Target, a SnoaL-like domain-containing protein from Pseudomonadota: MRNEVCAVATALIAAFEANDRDEYFSFFAPEARFIFQTVPFVMQSRAIYEAEYDRWVREDGFEVLQCDSTHQQADIYGDSAVFTHQTFTRIRTKAGESAFQERETIIFTRRDGKWMAVHEHLSLMQG

Starting minibinder, 86 residues: GIAELLDELEELAERGARDNPEFRAEFRKFLAEARKGAGEGMTADELMKRHEAFYVEKIDKFPKMARLMHEIAAKINEERQREAQQ

The two are predicted to dock like this:
Amino acid sequence: MRNEVCAVATALIAAFEANDRDEYFSFFAPEARFIFQTVPFVMQSRAIYEAEYDRWVREDGFEVLQCDSTHQQADIYGDSAVFTHQTFTRIRTKAGESAFQERETIIFTRRDGKWMAVHEHLSLMQG
Amino acid sequence: GIAELLDELEELAERGARDNPEFRAEFRKFLAEARKGAGEGMTADELMKRHEAFYVEKIDKFPKMARLMHEIAAKINEERQREAQQ
Repeated sequence: MRNEVCAVATALIAAFEANDRDEYFSFFAPEARFIFQTVPFVMQSRAIYEAEYDRWVREDGFEVLQCDSTHQQADIYGDSAVFTHQTFTRIRTKAGESAFQERETIIFTRRDGKWMAVHEHLSLMQG
Repeated sequence: GIAELLDELEELAERGARDNPEFRAEFRKFLAEARKGAGEGMTADELMKRHEAFYVEKIDKFPKMARLMHEIAAKINEERQREAQQ
């Protein structure tokens, strides 16, 4: 079960790095919530995050250049899993390139034999 | 319940969009339809789906209302949690 959670998380991260919008969002449950350090409010559902993501691409030229995942850990609690890792993410927008060192928690829940992401929390590592 | 939530959302939107009468008019239309649904037994889950559709439809025209619309979504999610504890 830990290996399966890490494999799903790795595929989610790969889809994000590839800018594969539909594959990326396919990993999330409709009710998923998102806390990003660059967004001043909690995004309260997948549909809302999809709308914001699409605006970032359309209006800001948002593009992921690199997303490296390290220090992966998965803890299983019944039908829920807590996945943590560190990320190095490099992005491009019309304003230029940016890079972030972050710590991320993704909460998964098991649905129909699959692990679906229901919560994502990112924070900066630079303390 | 849903009826009390919709009253709360109305107050939140009237105050939070005080300087945007066009958005307030659109949100009043959303609330009118939501109140009909509440009378027919609409759940907080169903209300959230309607709000998501409203967000997707309106966010490009009212980008400065993003914070308010997320606040509204948070209030709906609080009610969803109460319903789930039944």

The site centred on a target loop, P40 to S45, and the following helix, which presented A47, I48 and A51 and then the charged E52, R55, R58 and E59. Binder helix 3 began mostly against that helix, and binder helix 4 mostly along the loop. All structures and binding effects here were predicted by computation, not measured.

## Variant 1: Q81E

The Q81E variant was predicted to engage the target about as strongly as the starting design. On binder helix 4, glutamine had only grazed target R33, whereas glutamate formed a salt bridge with it. Such pairs often gain little at an interface's wet edge, which may explain the result. The mutation was not kept.

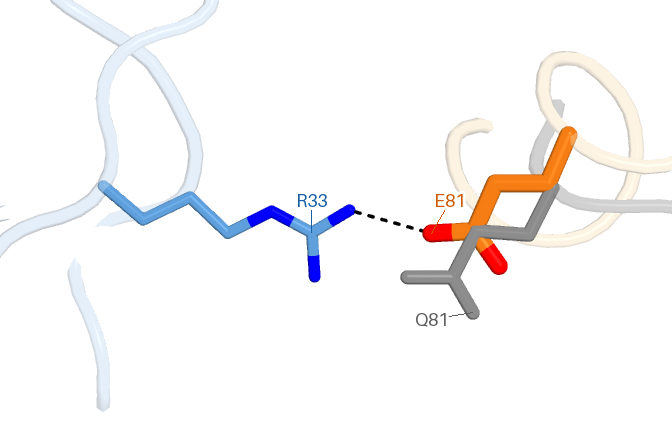
Q81E beside target R33, with the old side chain gray, the new one orange and target residues blue. Here and below, any dashes link polar atoms that lie close in one sampled model; the description keeps to bonds found in a majority of the models.

## Variant 2: A73K

A73K left the modelled hold on the target far looser than the starting design's. The alanine, on helix 4, had rested against target Q44, and with lysine no reliable complex emerged. A long, charged side chain probably could not fit there. A73 stayed.

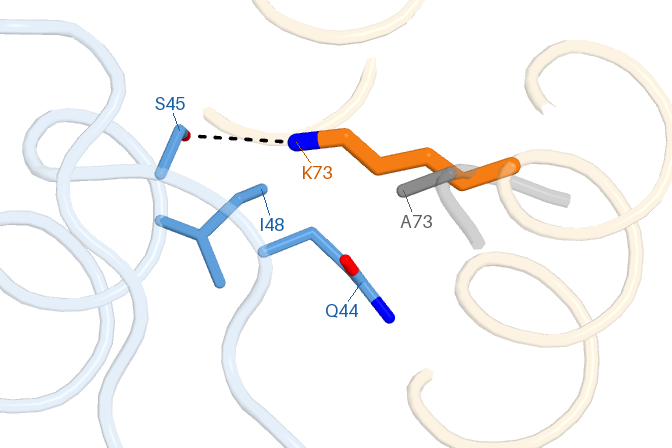
A73K with target Q44, S45 and I48.

## Variant 3: A66L

The computed binding verdict for A66L was an improvement on the start. On helix 4, alanine had packed against target F41, while leucine only brushed target E52 and R55. Those contacts did not explain the gain. A66L was carried forward.

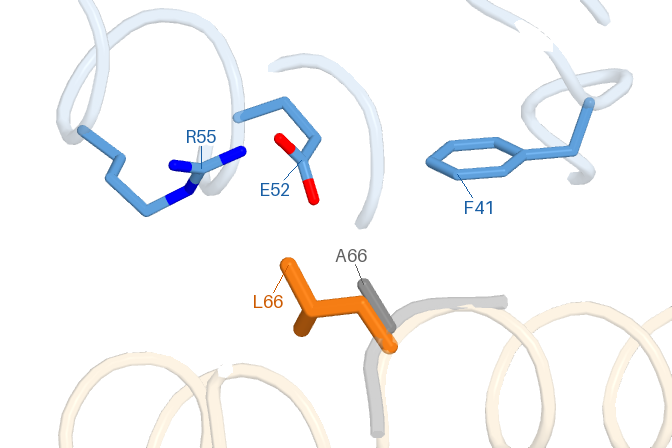
A66L with target F41, E52 and R55.

## Variant 4: R80K

With R80K, binding was expected to be better than in the best design so far. Both side chains, on helix 4, were positive and made only glancing contact with target E31, so the cause was unclear. R80K was kept alongside A66L.

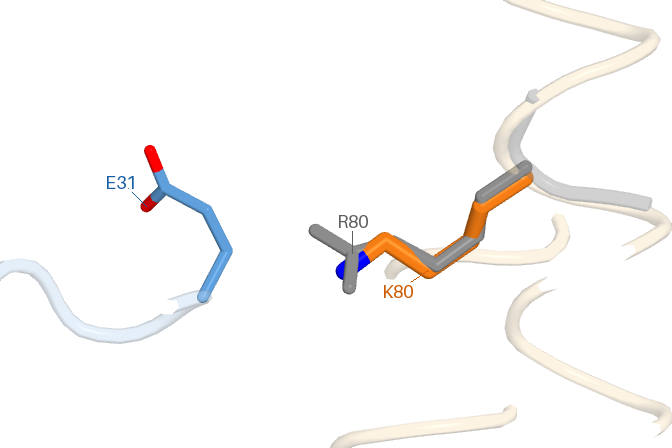
R80K near target E31.

## Variant 5: V56I/H70N

The V56I/H70N variant was predicted to engage the target far more strongly than the best design so far. On helix 3, isoleucine skimmed target A51 as valine had. On helix 4, histidine had packed against target F41, M43 and I48. Asparagine retained F41 and I48, traded M43 for Q44, and hydrogen-bonded to the Q44 backbone. Binder R67 also settled against target P40 and F41, bonding to the P40 backbone.

A compact amide can pair with exposed loop backbone, a plausible source of the gain, but neither mutation was tested alone. Both were carried forward.

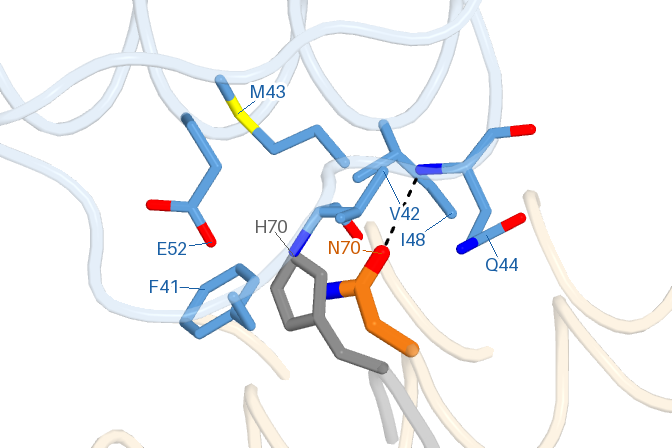
H70N with target F41, M43, Q44 and I48.

## Variant 6: E52L/A74K

E52L/A74K left the predicted hold far looser than that of the best design so far, with no dependable placement of the binder. Binder E52, on helix 3, had hydrogen-bonded to target S45 and touched A47, while binder A74, on helix 4, had lain against target Q44. Leucine could not supply that bond, and lysine may have crowded Q44. Either could have been responsible, and both were dropped.

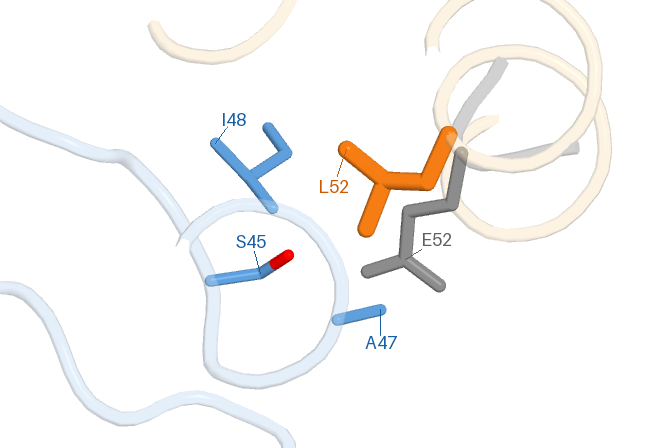
E52L, laid onto the earlier design's pose, with target S45, A47 and I48.

## Variant 7: N70K/K80H

For N70K/K80H, the computed verdict was much worse binding than in the best design so far. No convincing complex formed. Binder N70 had fitted closely against the target loop, whereas binder K80 had hardly reached target E31. That made the long lysine at 70 the likelier cause, though the pair could not be separated. Neither was kept.

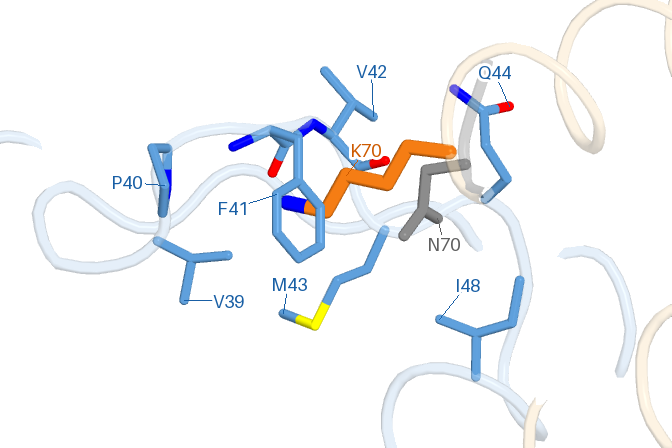
N70K, laid onto the earlier design's pose, with target F41, Q44 and I48.

## Variant 8: Y55W/N70Q

With Y55W/N70Q, binding was expected to be far poorer than in the best design so far, and the binder's position became uncertain. Binder Y55, on helix 3, had packed against target I48, A51 and E52 and hydrogen-bonded to that glutamate. Tryptophan was bulkier and lacked the hydroxyl, while glutamine lengthened the amide that had met the target Q44 backbone. Either might have spoiled the fit, and both were discarded.

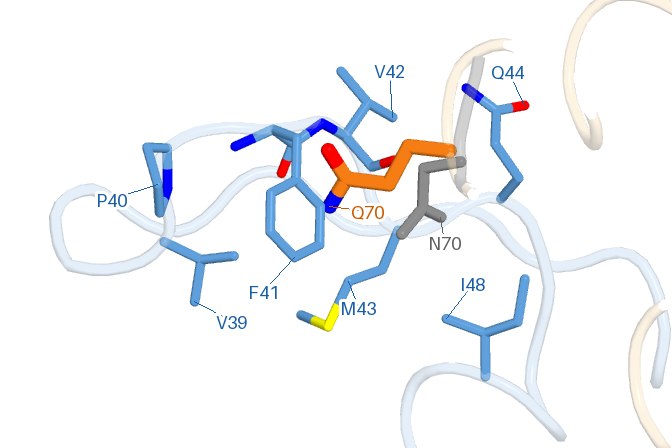
N70Q, laid onto the earlier design's pose, with target F41, Q44 and I48.

## Variant 9: E52H

The E52H variant was predicted to engage the target less strongly than the best design so far. Histidine preserved the hydrogen bond to target S45 and the contact with A47, and added packing on S45 and I48, while binder R67 stopped packing on target P40. The extra contact did not pay, perhaps because glutamate's charge or flexibility suited this spot better. Binder E52 stayed.

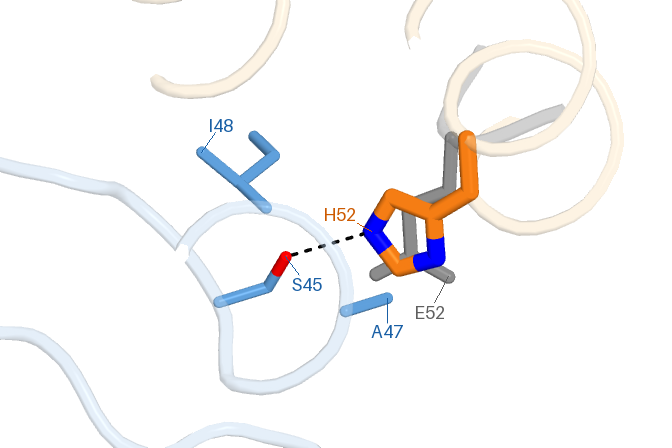
E52H with target S45, A47 and I48.

## Variant 10: R67K

R67K left the modelled hold about level with the best design so far. Lysine, on helix 4, still lay against target F41 but gave up arginine's packing and backbone hydrogen bond at P40. Those contacts apparently contributed little. R67 was retained.

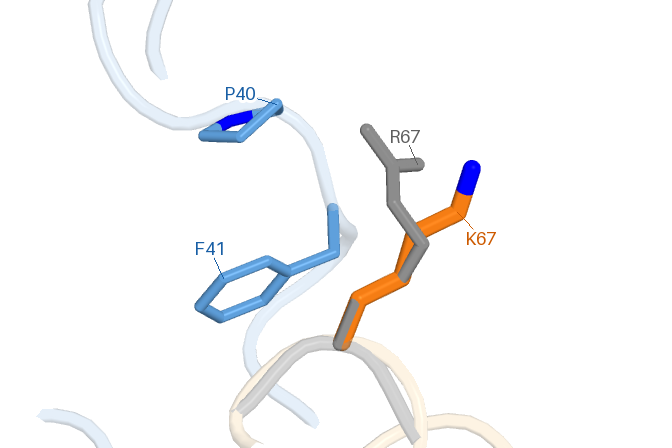
R67K with target P40 and F41.

## Variant 11: Y55W/I59D

The predicted verdict for Y55W/I59D was far weaker binding than in the best design so far. Tryptophan merely grazed target A51, losing tyrosine's packing and hydrogen bond. Binder I59, also on helix 3, had covered target A51, E52 and R55; aspartate instead made a salt bridge and a backbone hydrogen bond with R55. Binder R67 also left target P40. The new polar contacts seemingly could not replace the lost packing, and neither mutation was kept.

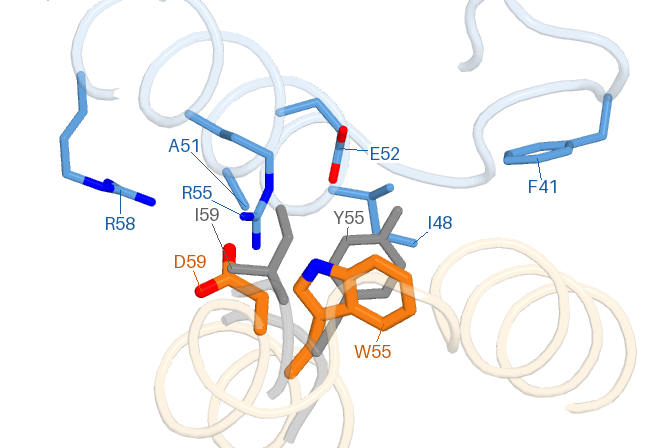
Y55W/I59D with target I48, A51, E52 and R55.

## Variant 12: Y55H

With Y55H alone, binding was expected to be far poorer than in the best design so far. Histidine packed only on target I48 and lost the bond to target E52. Binder I59 slipped off target A51 and E52, and binder N70 no longer packed on target Q44, although binder L66 gained target E52. Tyrosine's reach and hydroxyl seemed to help seat its neighbours too, consistent with both tryptophan variants. Y55 stayed.

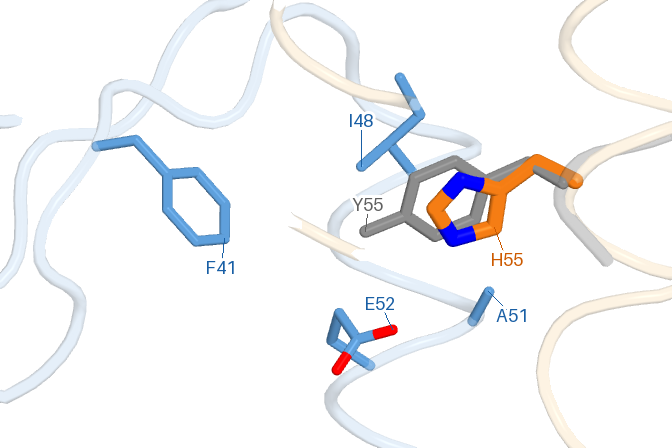
Y55H with target F41, I48, A51 and E52.

## Variant 13: N70F

The N70F variant was predicted to engage the target far less strongly than the best design so far. Phenylalanine packed on target F41, M43 and I48, like the original histidine, but lost Q44 and its backbone bond. Binder I59 lost target A51 and E52, and binder L66, which had by then settled on target F41, came away. As the lysine and glutamine variants had suggested, this position appeared to need a short polar side chain. N70 stayed.

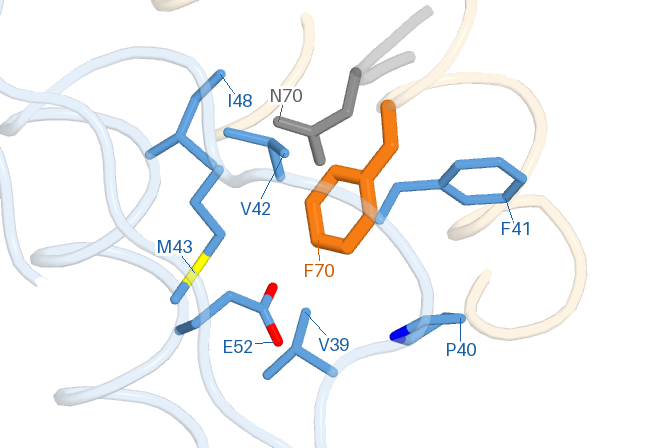
N70F with target F41, M43 and I48.

## Variant 14: I59D/D60E

I59D/D60E left the computed hold looser than that of the best design so far. Aspartate at 59 still touched target R55 but lost A51 and put negative charge near target E52, on which binder Y55 no longer packed. At 60, on helix 3, glutamate matched aspartate's salt bridge to target R58 and its proximity to target E59. The contacts pointed toward I59D, without isolating it. Both mutations were dropped.

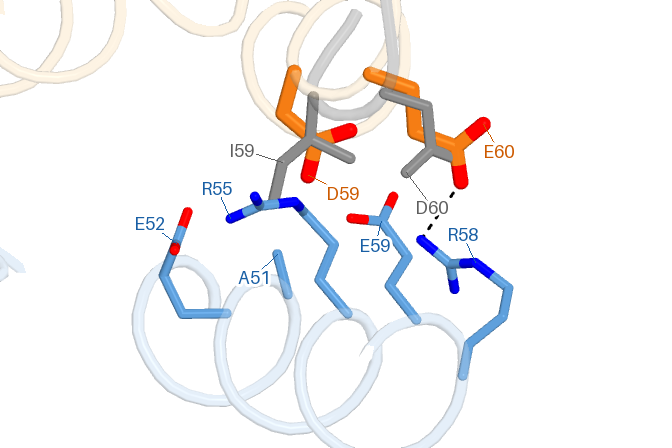
I59D/D60E with target A51, E52, R55, R58 and E59.

## Variant 15: D60I

For D60I, the modelled verdict was much worse binding than in the best design so far. Isoleucine reduced the salt bridge with target R58 to simple packing, and binder I59 lost target A51, E52 and R55. The bridge probably anchored this stretch of helix 3, outweighing any repulsion from target E59. D60 stayed.

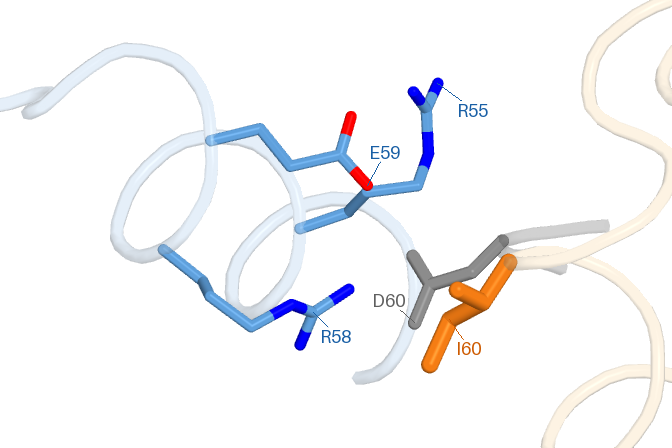
D60I with target R55, R58 and E59.

## Variant 16: R67E

With R67E, binding was expected to be comparable to the best design so far. Like lysine, glutamate kept target F41 and lost P40. Even reversed charge was tolerated, suggesting that the side chain's hydrocarbon stem sufficed against the ring. The mutation was not adopted.

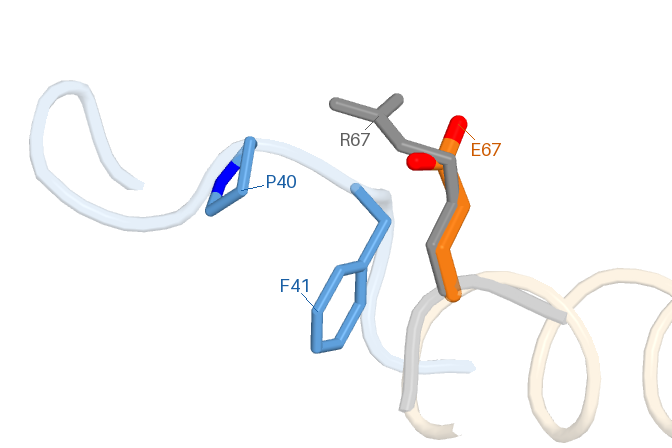
R67E with target P40 and F41.

## The resulting design

The best design overall was variant 5, carrying V56I/A66L/H70N/R80K. Its interface was modelled with confidence, and its predicted binding was far better than the start's.

Final sequence: GIAELLDELEELAERGARDNPEFRAEFRKFLAEARKGAGEGMTADELMKRHEAFYIEKIDKFPKMLRLMNEIAAKINEEKQREAQQ

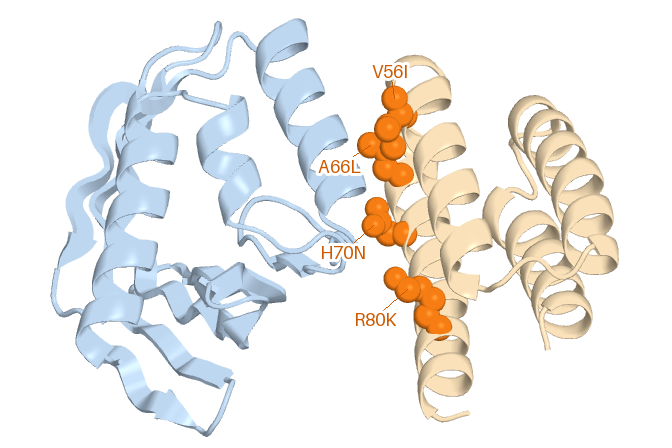
The whole final complex, with the target pale blue, the binder pale orange and side chains that differ from the start as orange spheres.

## What the target wanted

Along the target helix, the predictions favored tyrosine at binder position 55, covering target I48 and A51 and bonding to target E52. Beside it they favored hydrophobic isoleucine at 59 and an acid at 60, paired with target R58. Glutamate at binder 52 was the preferred partner for target S45.

Along the loop, they favored short, polar asparagine at binder 70, bonded to the target Q44 backbone, with small alanines at 73 and 74 against Q44. Binder N77 also bonded to Q44 but was never varied. Leucine at 66 and lysine at 80 helped for unclear reasons, and I56 was never assessed alone. Charge mattered little at binder 67 or 81.

The predictions argued against bulk at 70, lysine beside target Q44, other rings at 55, aspartate at 59 and loss of the acid at 60, though some of that evidence came only from paired mutations. A new salt bridge or extra packing did not by itself improve predicted binding.